Reading side chains in a minibinder for a Rieske domain

How does a small helical protein grip a surface crowded with carboxylates? Acidic side chains are comfortable in water, and a partner must make up for any water it displaces. That is the challenge of this site on a Rieske domain-containing protein from Actinomycetes, where aspartates and glutamates share strands and loops with a tyrosine and a proline.

Target sequence: MSDTEEGWCALTDASEVEEDDVVCVNLRGHAYAVFNIGGDYYVTDDCCTHQEASLSEGYVQDDTVECPRHQGVFHIPTGKAMGPPLTRPLRVHQARVDHGKVWVRVSE

Starting binder, 79 residues: DRSREVVREAKRRILPFIRQFARENPGNDDPGDFRRFLEERLPALREELFPLIPPEAYPEVERRINRIADKAVRFFALQ

In silico complex, binder last:
């Protein structure tokens, strides 16, 4: 298995994520939501911080995603909760696109 | 890019159909009925938007709009 000396792991091909859309990618037992927003890629936890809902099943509009269970809206680039109820921000992971793949930086 | 903007506009127009469906069909939470409601309205939406793009883009833009519609029905069902 390839070493991740710099803490970066490949999640998926960039082409697998349609523009203004999201996919769920499981890596080492953790579910990530991979967003393509206008050609810019963002990676968050897939599990909504408010409840056990999947953000990859949410509705992406511009640079926000609406959670299907709680109507909570998150700003994708920052993870900011954009309204009621009390919603903690999403964890947004360091991500980059390199050689046609979306990479995420995992904590050691 | 005109195709990108058309797809984004379609997405802005499709989600509000959930509210319209609820207003016109109180108490109906059937995803199949919402899918039919949406499918009845997509041809008019395409007729409005497709003149803004070249004909060679129609198949891909239509595919993307249909995928957005599928996601909207799934989103409706999960609420």
């Amino acid at each position: 298995m390839s070493d991740t000396e710099e803490g970066w792991c490949a999640l998926t091909d960039a082409s697998e994520v349609e523009e203004d859309d999201v996919v769920c990618v499981n890596l080492r037992g953790h579910a990530y939501a991979v967003f393509n927003i206008g050609g810019d890629y963002y990676v968050t936890d897939d599990c909504c911080t408010h409840q056990e809902a999947s953000l990859s099943e949410g509705y992406v509009q511009d640079d926000t995603v609406e959670c299907p269970r709680h109507q909570g809206v998150f700003h994708i680039p920052t993870g900011k909760a954009m309204g009621p109820p009390l919603t903690r921000p999403l964890r947004v992971h360091q991500a980059r696109v390199d050689h046609g793949k979306v990479w995420v930086r995992v904590s050691e | 890019d005109r195709s990108r903007e058309v797809v984004r506009e379609a997405k802005r127009r499709i989600l509000p159909f959930i509210r319209q469906f609820a207003r016109e069909n109180p108490g109906n939470d059937d995803p199949g009925d919402f899918r039919r409601f949406l499918e009845e309205r997509l041809p008019a939406l395409r007729e409005e938007l497709f003149p803004l793009i070249p004909p060679e883009a129609y198949p891909e833009v239509e595919r993307r709009i249909n995928r957005i519609a599928d996601k909207a029905v799934r989103f409706f069902a999960l609420q």

Every structure and every shift in binding described here comes from computation, and none has been checked by measurement. Substitutions are always in the binder, and each design is compared with the baseline, the best design so far.

Problem. What does R74Y, in helix 3, do to binding?

Solution. Computed binding goes down. Binder Arg74 forms a salt bridge with target Glu57. Tyrosine still lies against that glutamate but offers a neutral hydrogen bond, probably a poorer match for its charge. Arginine stays.

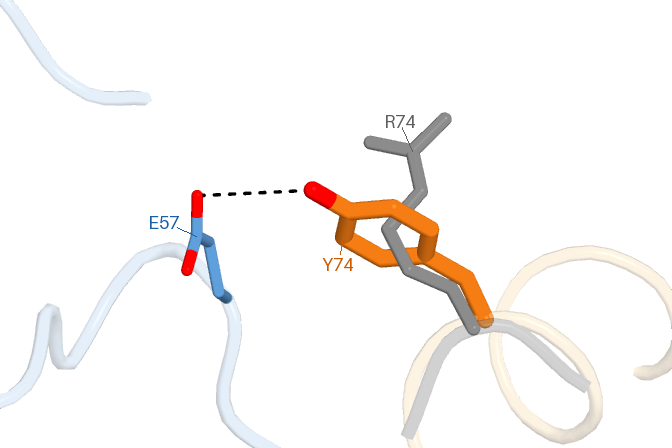
R74Y beside target Glu57, with the old side chain in gray, the new one in orange and the target in blue. Only one of the repeated predictions is pictured each time, with dashes for its possible hydrogen bonds; some don't hold up in repeat predictions, and the text doesn't count them.

Problem. How does L15I, in helix 1, fare?

Solution. It is a predicted loss. Both isomers rest on target Tyr59, though binder Arg8 loses its packing against target Asp20. Isoleucine branches nearer the backbone and may seat the helix less well. Leucine is kept.

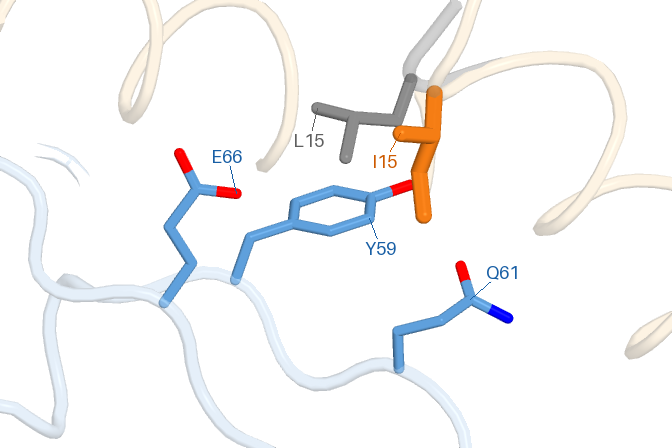
L15I near target Tyr59, Gln61 and Glu66.

Problem. What follows from pairing L15M with I68F in helix 3?

Solution. The model finds this design far less likely to bind. Methionine keeps the contact with target Tyr59, and phenylalanine presses on a ring that binder Ile68 only grazed. However, binder Lys11 loses its backbone hydrogen bond to that tyrosine, and the salt bridges of helix 1 rearrange. Crowding is a plausible cause, and neither substitution is kept.

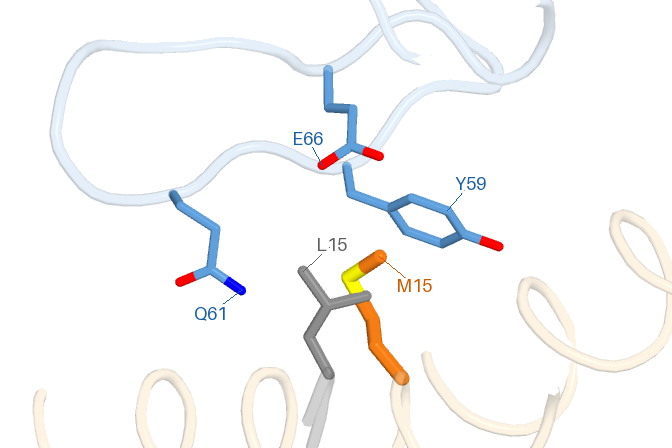
L15M with target Tyr59, Gln61 and Glu66.

Problem. Suppose K11R in helix 1 comes with A72V in helix 3. What happens?

Solution. Computed binding falls. Binder Lys11 hydrogen-bonds to the target backbone at Asp20 and Val60, whereas arginine keeps only the Asp20 bond of that pair. Valine adds packing against target Tyr59, which alanine hardly reaches. Either substitution could be responsible, and both are dropped.

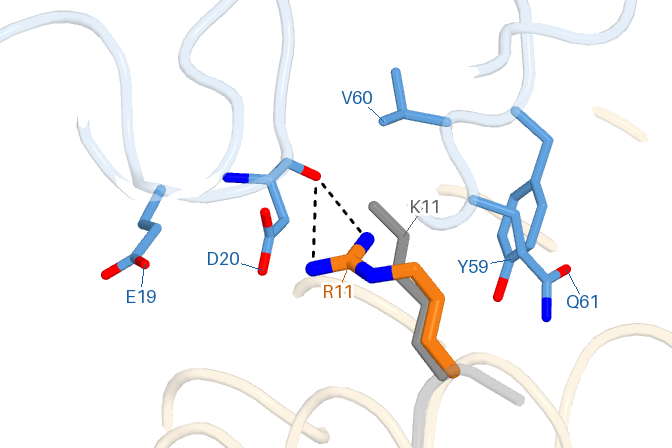
K11R among target Asp20, Tyr59 and Val60.

Problem. What comes of R12Y and K71Y, one in each of those helices?

Solution. The predicted loss is large. In the baseline, binder Arg12 pairs with target Asp62, and binder Lys71 with target Asp21. Tyrosines can form neither salt bridge, which may be why the model finds no reliable placement for this design. The baseline stands.

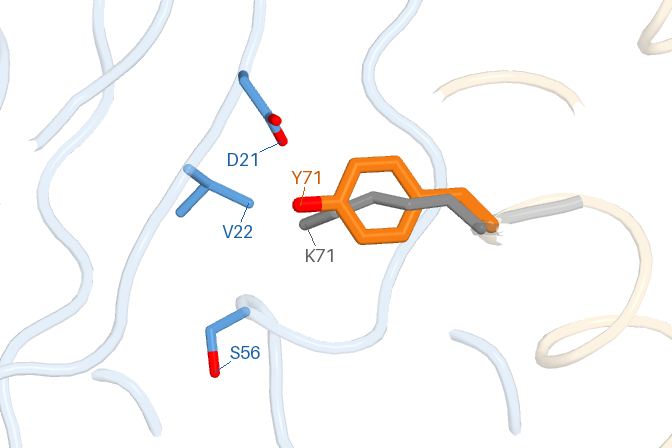
K71Y overlaid on the baseline pose, near target Asp21, Val22 and Ser56.

Problem. Which way does binding move with R4H, early in helix 1, plus A72I?

Solution. It goes down, by the model. Histidine trades a salt bridge with target Glu19 for a hydrogen bond, while binder Ile72 and Ile68 both settle against target Tyr59. The lost charge or the added bulk may outweigh that packing, and the pair is set aside.

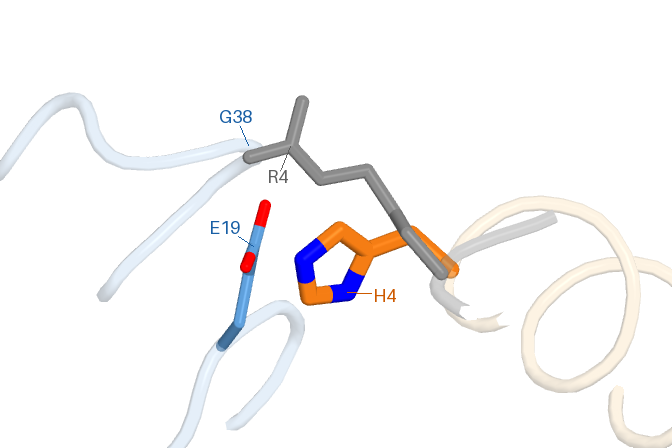
R4H beside target Glu19 and Gly38.

Problem. What does K71H do on its own?

Solution. Computed binding drops steeply, and no dependable complex emerges. Histidine is shorter than lysine and mostly uncharged, so it probably cannot replace the salt bridge to target Asp21. Lysine remains.

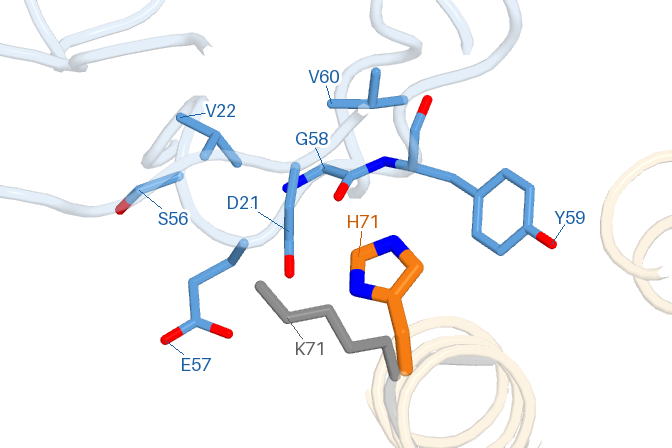
K71H laid onto the baseline pose, near target Asp21, Ser56 and Gly58.

Problem. One helical turn away, what is the effect of R67N?

Solution. Predicted binding is essentially unchanged. Binder Arg67 forms salt bridges with target Glu18 and Asp21, while asparagine makes only a hydrogen bond to Asp21. Those bridges apparently add little, perhaps because water competes for them. With no gain, the baseline holds.

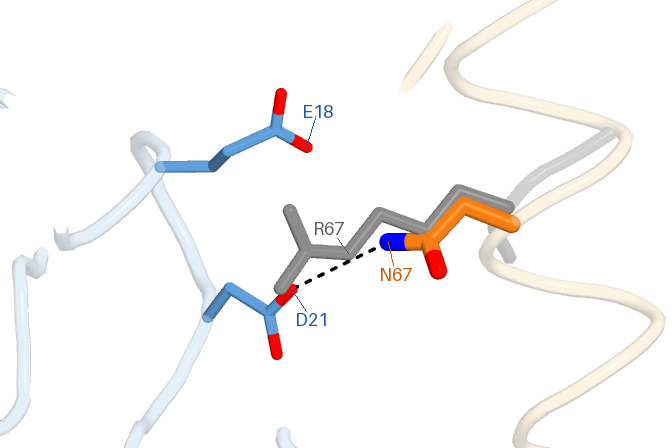
R67N with target Glu18 and Asp21.

Problem. How do L15N and A72Y perform together?

Solution. They make the design much less likely to bind, by the model, which cannot place it with confidence. Asparagine puts a polar amide where leucine covered target Tyr59, and tyrosine adds a large ring where alanine just brushed it. Either could spoil the fit, and neither goes forward.

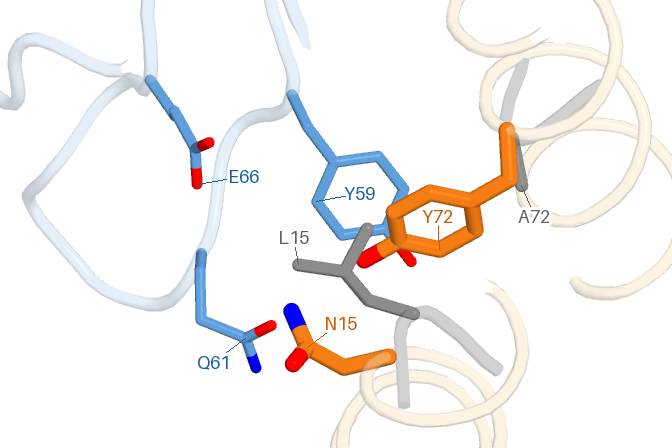
L15N and A72Y superimposed on the baseline pose, near target Tyr59, Gln61 and Glu66.

Problem. What happens with K11L alone?

Solution. A large predicted loss follows, with no trustworthy pose. Binder Lys11 lies close enough to target Tyr59 to bond through its own backbone. A branched, greasy side chain may fit badly so near the target's polar main chain. The substitution is discarded.

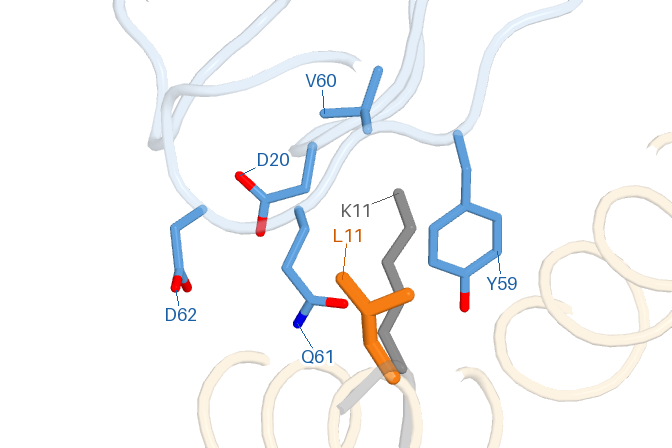
K11L overlaid on the baseline pose, by target Asp20, Tyr59 and Val60.

Problem. Consider I14T in helix 1 with L78Y near the end of helix 3. What results?

Solution. Computed binding declines. Position 14 only skims target Tyr59 with either side chain. Binder Tyr78 keeps leucine's contacts with target Glu57 and Pro68 and reaches Arg69 as well, while binder Lys71 loses packing against target Asp21. These contacts give no clear explanation, and the baseline is retained.

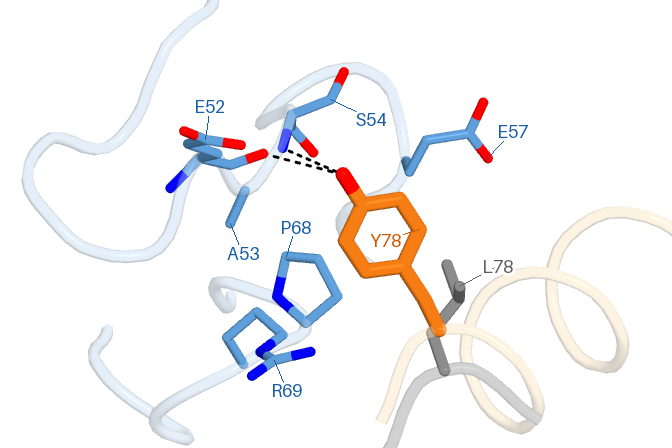
L78Y near target Glu57, Pro68 and Arg69.

Problem. What do D1S, at the amino terminus, and K11G do together?

Solution. They bring a predicted gain. Position 1 has no lasting target contact before or after. Glycine gives up lysine's side-chain contacts but keeps the backbone hydrogen bond to target Tyr59, against which binder Ile68 now packs. Some contacts with target Glu19 and Asp21 disappear. Glycine may let the helix sit more snugly, although its effect is not separated from serine's. This design becomes the baseline.

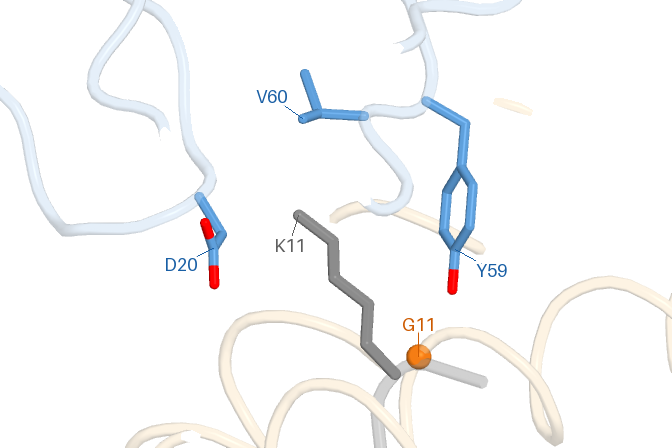
K11G beside target Asp20, Tyr59 and Val60.

Problem. How does P16A, within helix 1, affect binding?

Solution. Computed binding goes up. Neither residue holds a steady contact with the target, so the effect is presumably indirect: proline disrupts helical hydrogen bonding, whereas alanine favors a regular helix. The backbones of binder Arg8 and Arg12 now bond to target Gln61, and binder Arg19 pairs with target Glu66, though binder Phe75 loses a contact with target Cys67. Alanine joins the baseline.

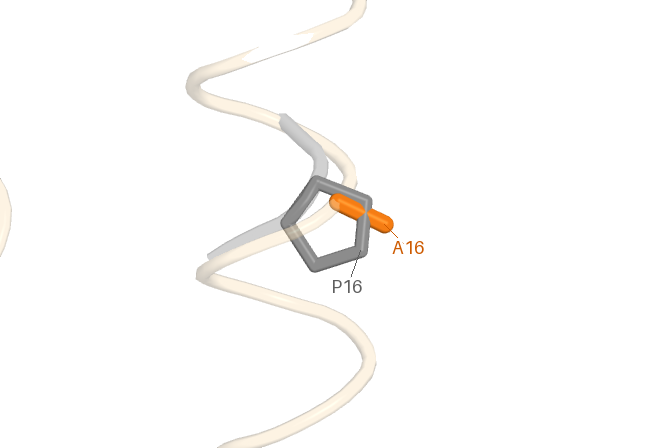
P16A, with no target residue near enough to draw.

Problem. What is the result of R4K with R8E, both in helix 1?

Solution. It is a large predicted loss. Binder Lys4 fails to keep arginine's salt bridge to target Glu19. Binder Glu8 preserves the backbone bond to target Gln61, but forfeits the bridge to Asp20 and sits near Asp62, where like charges probably repel. Both arginines stay.

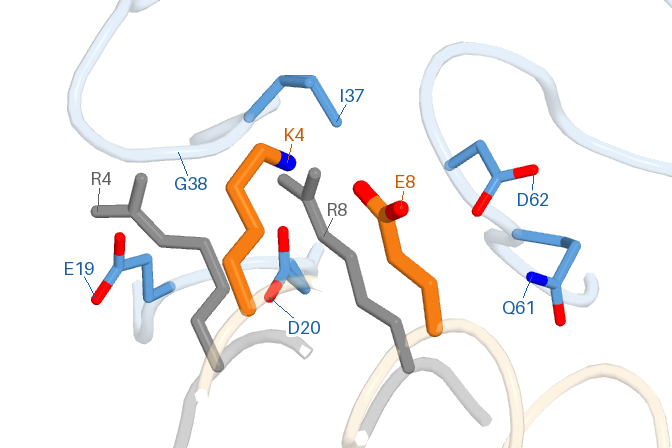
R8E and R4K near target Glu19, Asp20, Gln61 and Asp62.

Problem. Where does R64K, in helix 3, leave the design?

Solution. It is less likely to bind, by the model. Binder Arg64 scarcely meets target Glu19 and Asp20, while lysine gains a salt bridge to Glu19, so the contacts do not explain the loss. Arginine is retained.

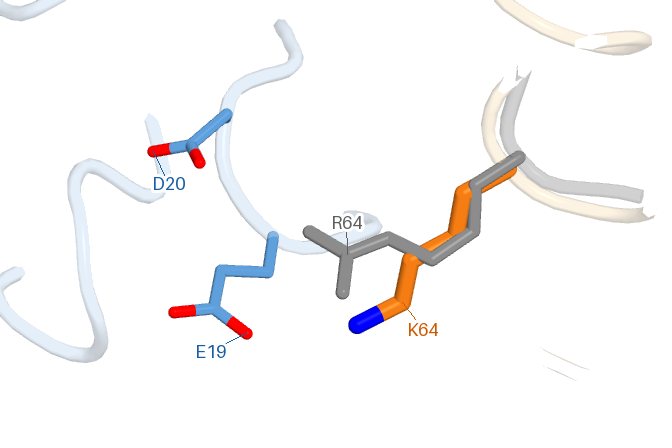
R64K with target Glu19 and Asp20.

Problem. What does A72T do by itself?

Solution. Computed binding falls sharply. Threonine packs against target Tyr59 and hydrogen-bonds to it, but binder Ile68 leaves that ring, and the salt bridges to target Glu66 and Glu57 break. Every design that enlarges position 72 does worse, which suggests there is little room here. Alanine stays.

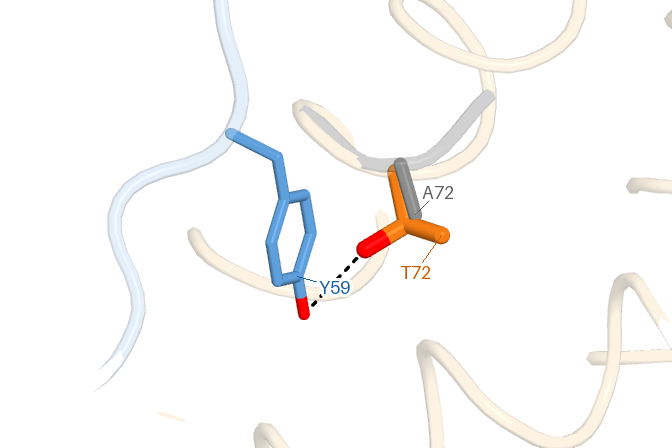
A72T beside target Tyr59.

Problem. How does K71R fare alongside Q79F at the carboxyl terminus?

Solution. The model makes this design far less likely to bind. Arginine keeps the bridge to target Asp21 and adds hydrogen bonds to the target backbone at Val22, Ser56 and Gly58. Position 79 remains at the fringe, and binder Arg8 switches from target Asp20 to Asp62. Nothing here clearly accounts for so large a drop, and both substitutions are left behind.

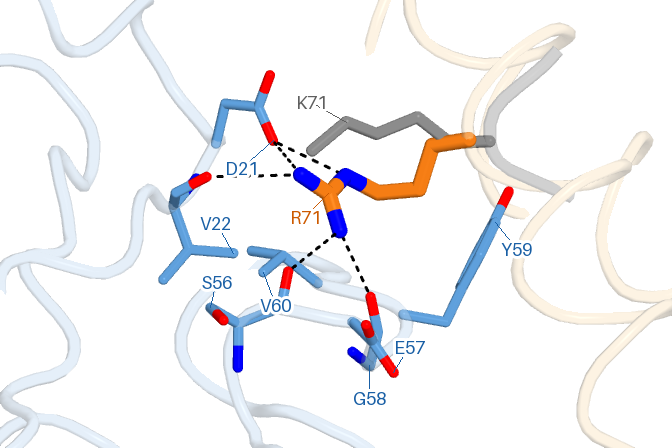
K71R among target Asp21, Val22, Ser56 and Gly58.

Problem. What happens when R12Y is combined with A72E?

Solution. The predicted loss is large, and the binder has no convincing placement. Tyrosine removes the charge that paired with target Asp62, while glutamate brings bulk and negative charge near target Tyr59 on an already acidic surface. Both may contribute, and the baseline is unchanged.

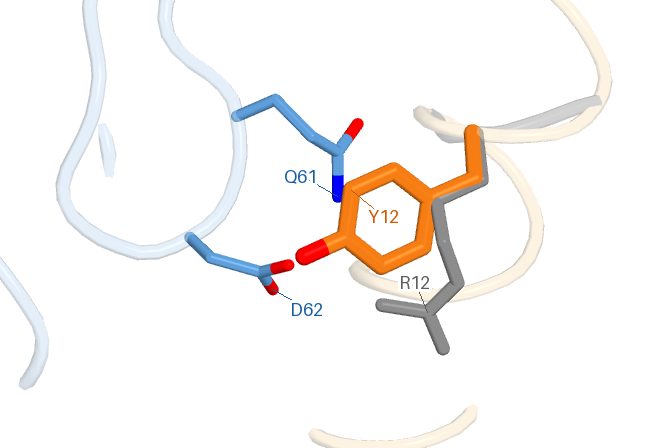
R12Y laid onto the baseline pose, near target Gln61 and Asp62.

The best design of the series carries D1S, K11G and P16A. Its interface is modelled with confidence, and it is predicted to be far more likely to bind than the starting binder.

Its sequence: SRSREVVREAGRRILAFIRQFARENPGNDDPGDFRRFLEERLPALREELFPLIPPEAYPEVERRINRIADKAVRFFALQ

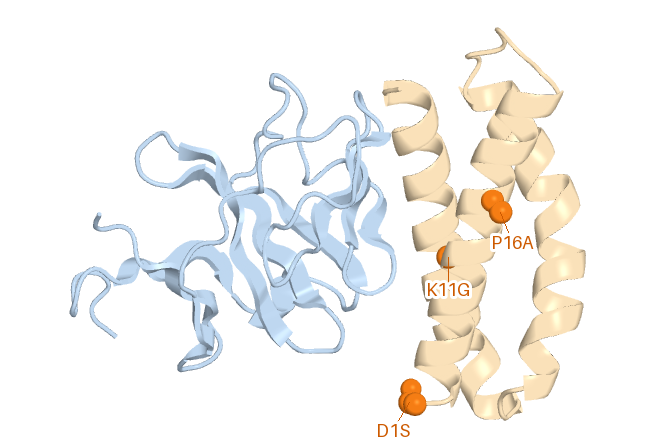
The whole final complex, with the target in pale blue, the binder in pale orange and the side chains that differ from the start as orange spheres.

The predictions favor a binder that surrounds a closely fitted nonpolar center with positive charge. At the center, binder Leu15, Ile68 and Phe75 cover target Tyr59, with Phe75 also reaching target Pro68. Around them, binder Arg4, Arg8, Arg12 and Arg19 meet target Glu19, Asp20, Asp62 and Glu66 respectively, while binder Lys71 and Arg74 meet target Asp21 and Glu57. Single substitutions support keeping those last two charges, whereas position 67 tolerates asparagine.

The predictions also favor small residues at binder positions 11 and 72, glycine and alanine in the best design, and alanine over proline at 16, with helix 1 bonding to the target through its backbone. They count against extra bulk beside target Tyr59, neutral replacements at binder positions 71 and 74, and, judging from paired substitutions, new acidic side chains facing the site. An added contact is worth judging by what it costs the rest of the interface.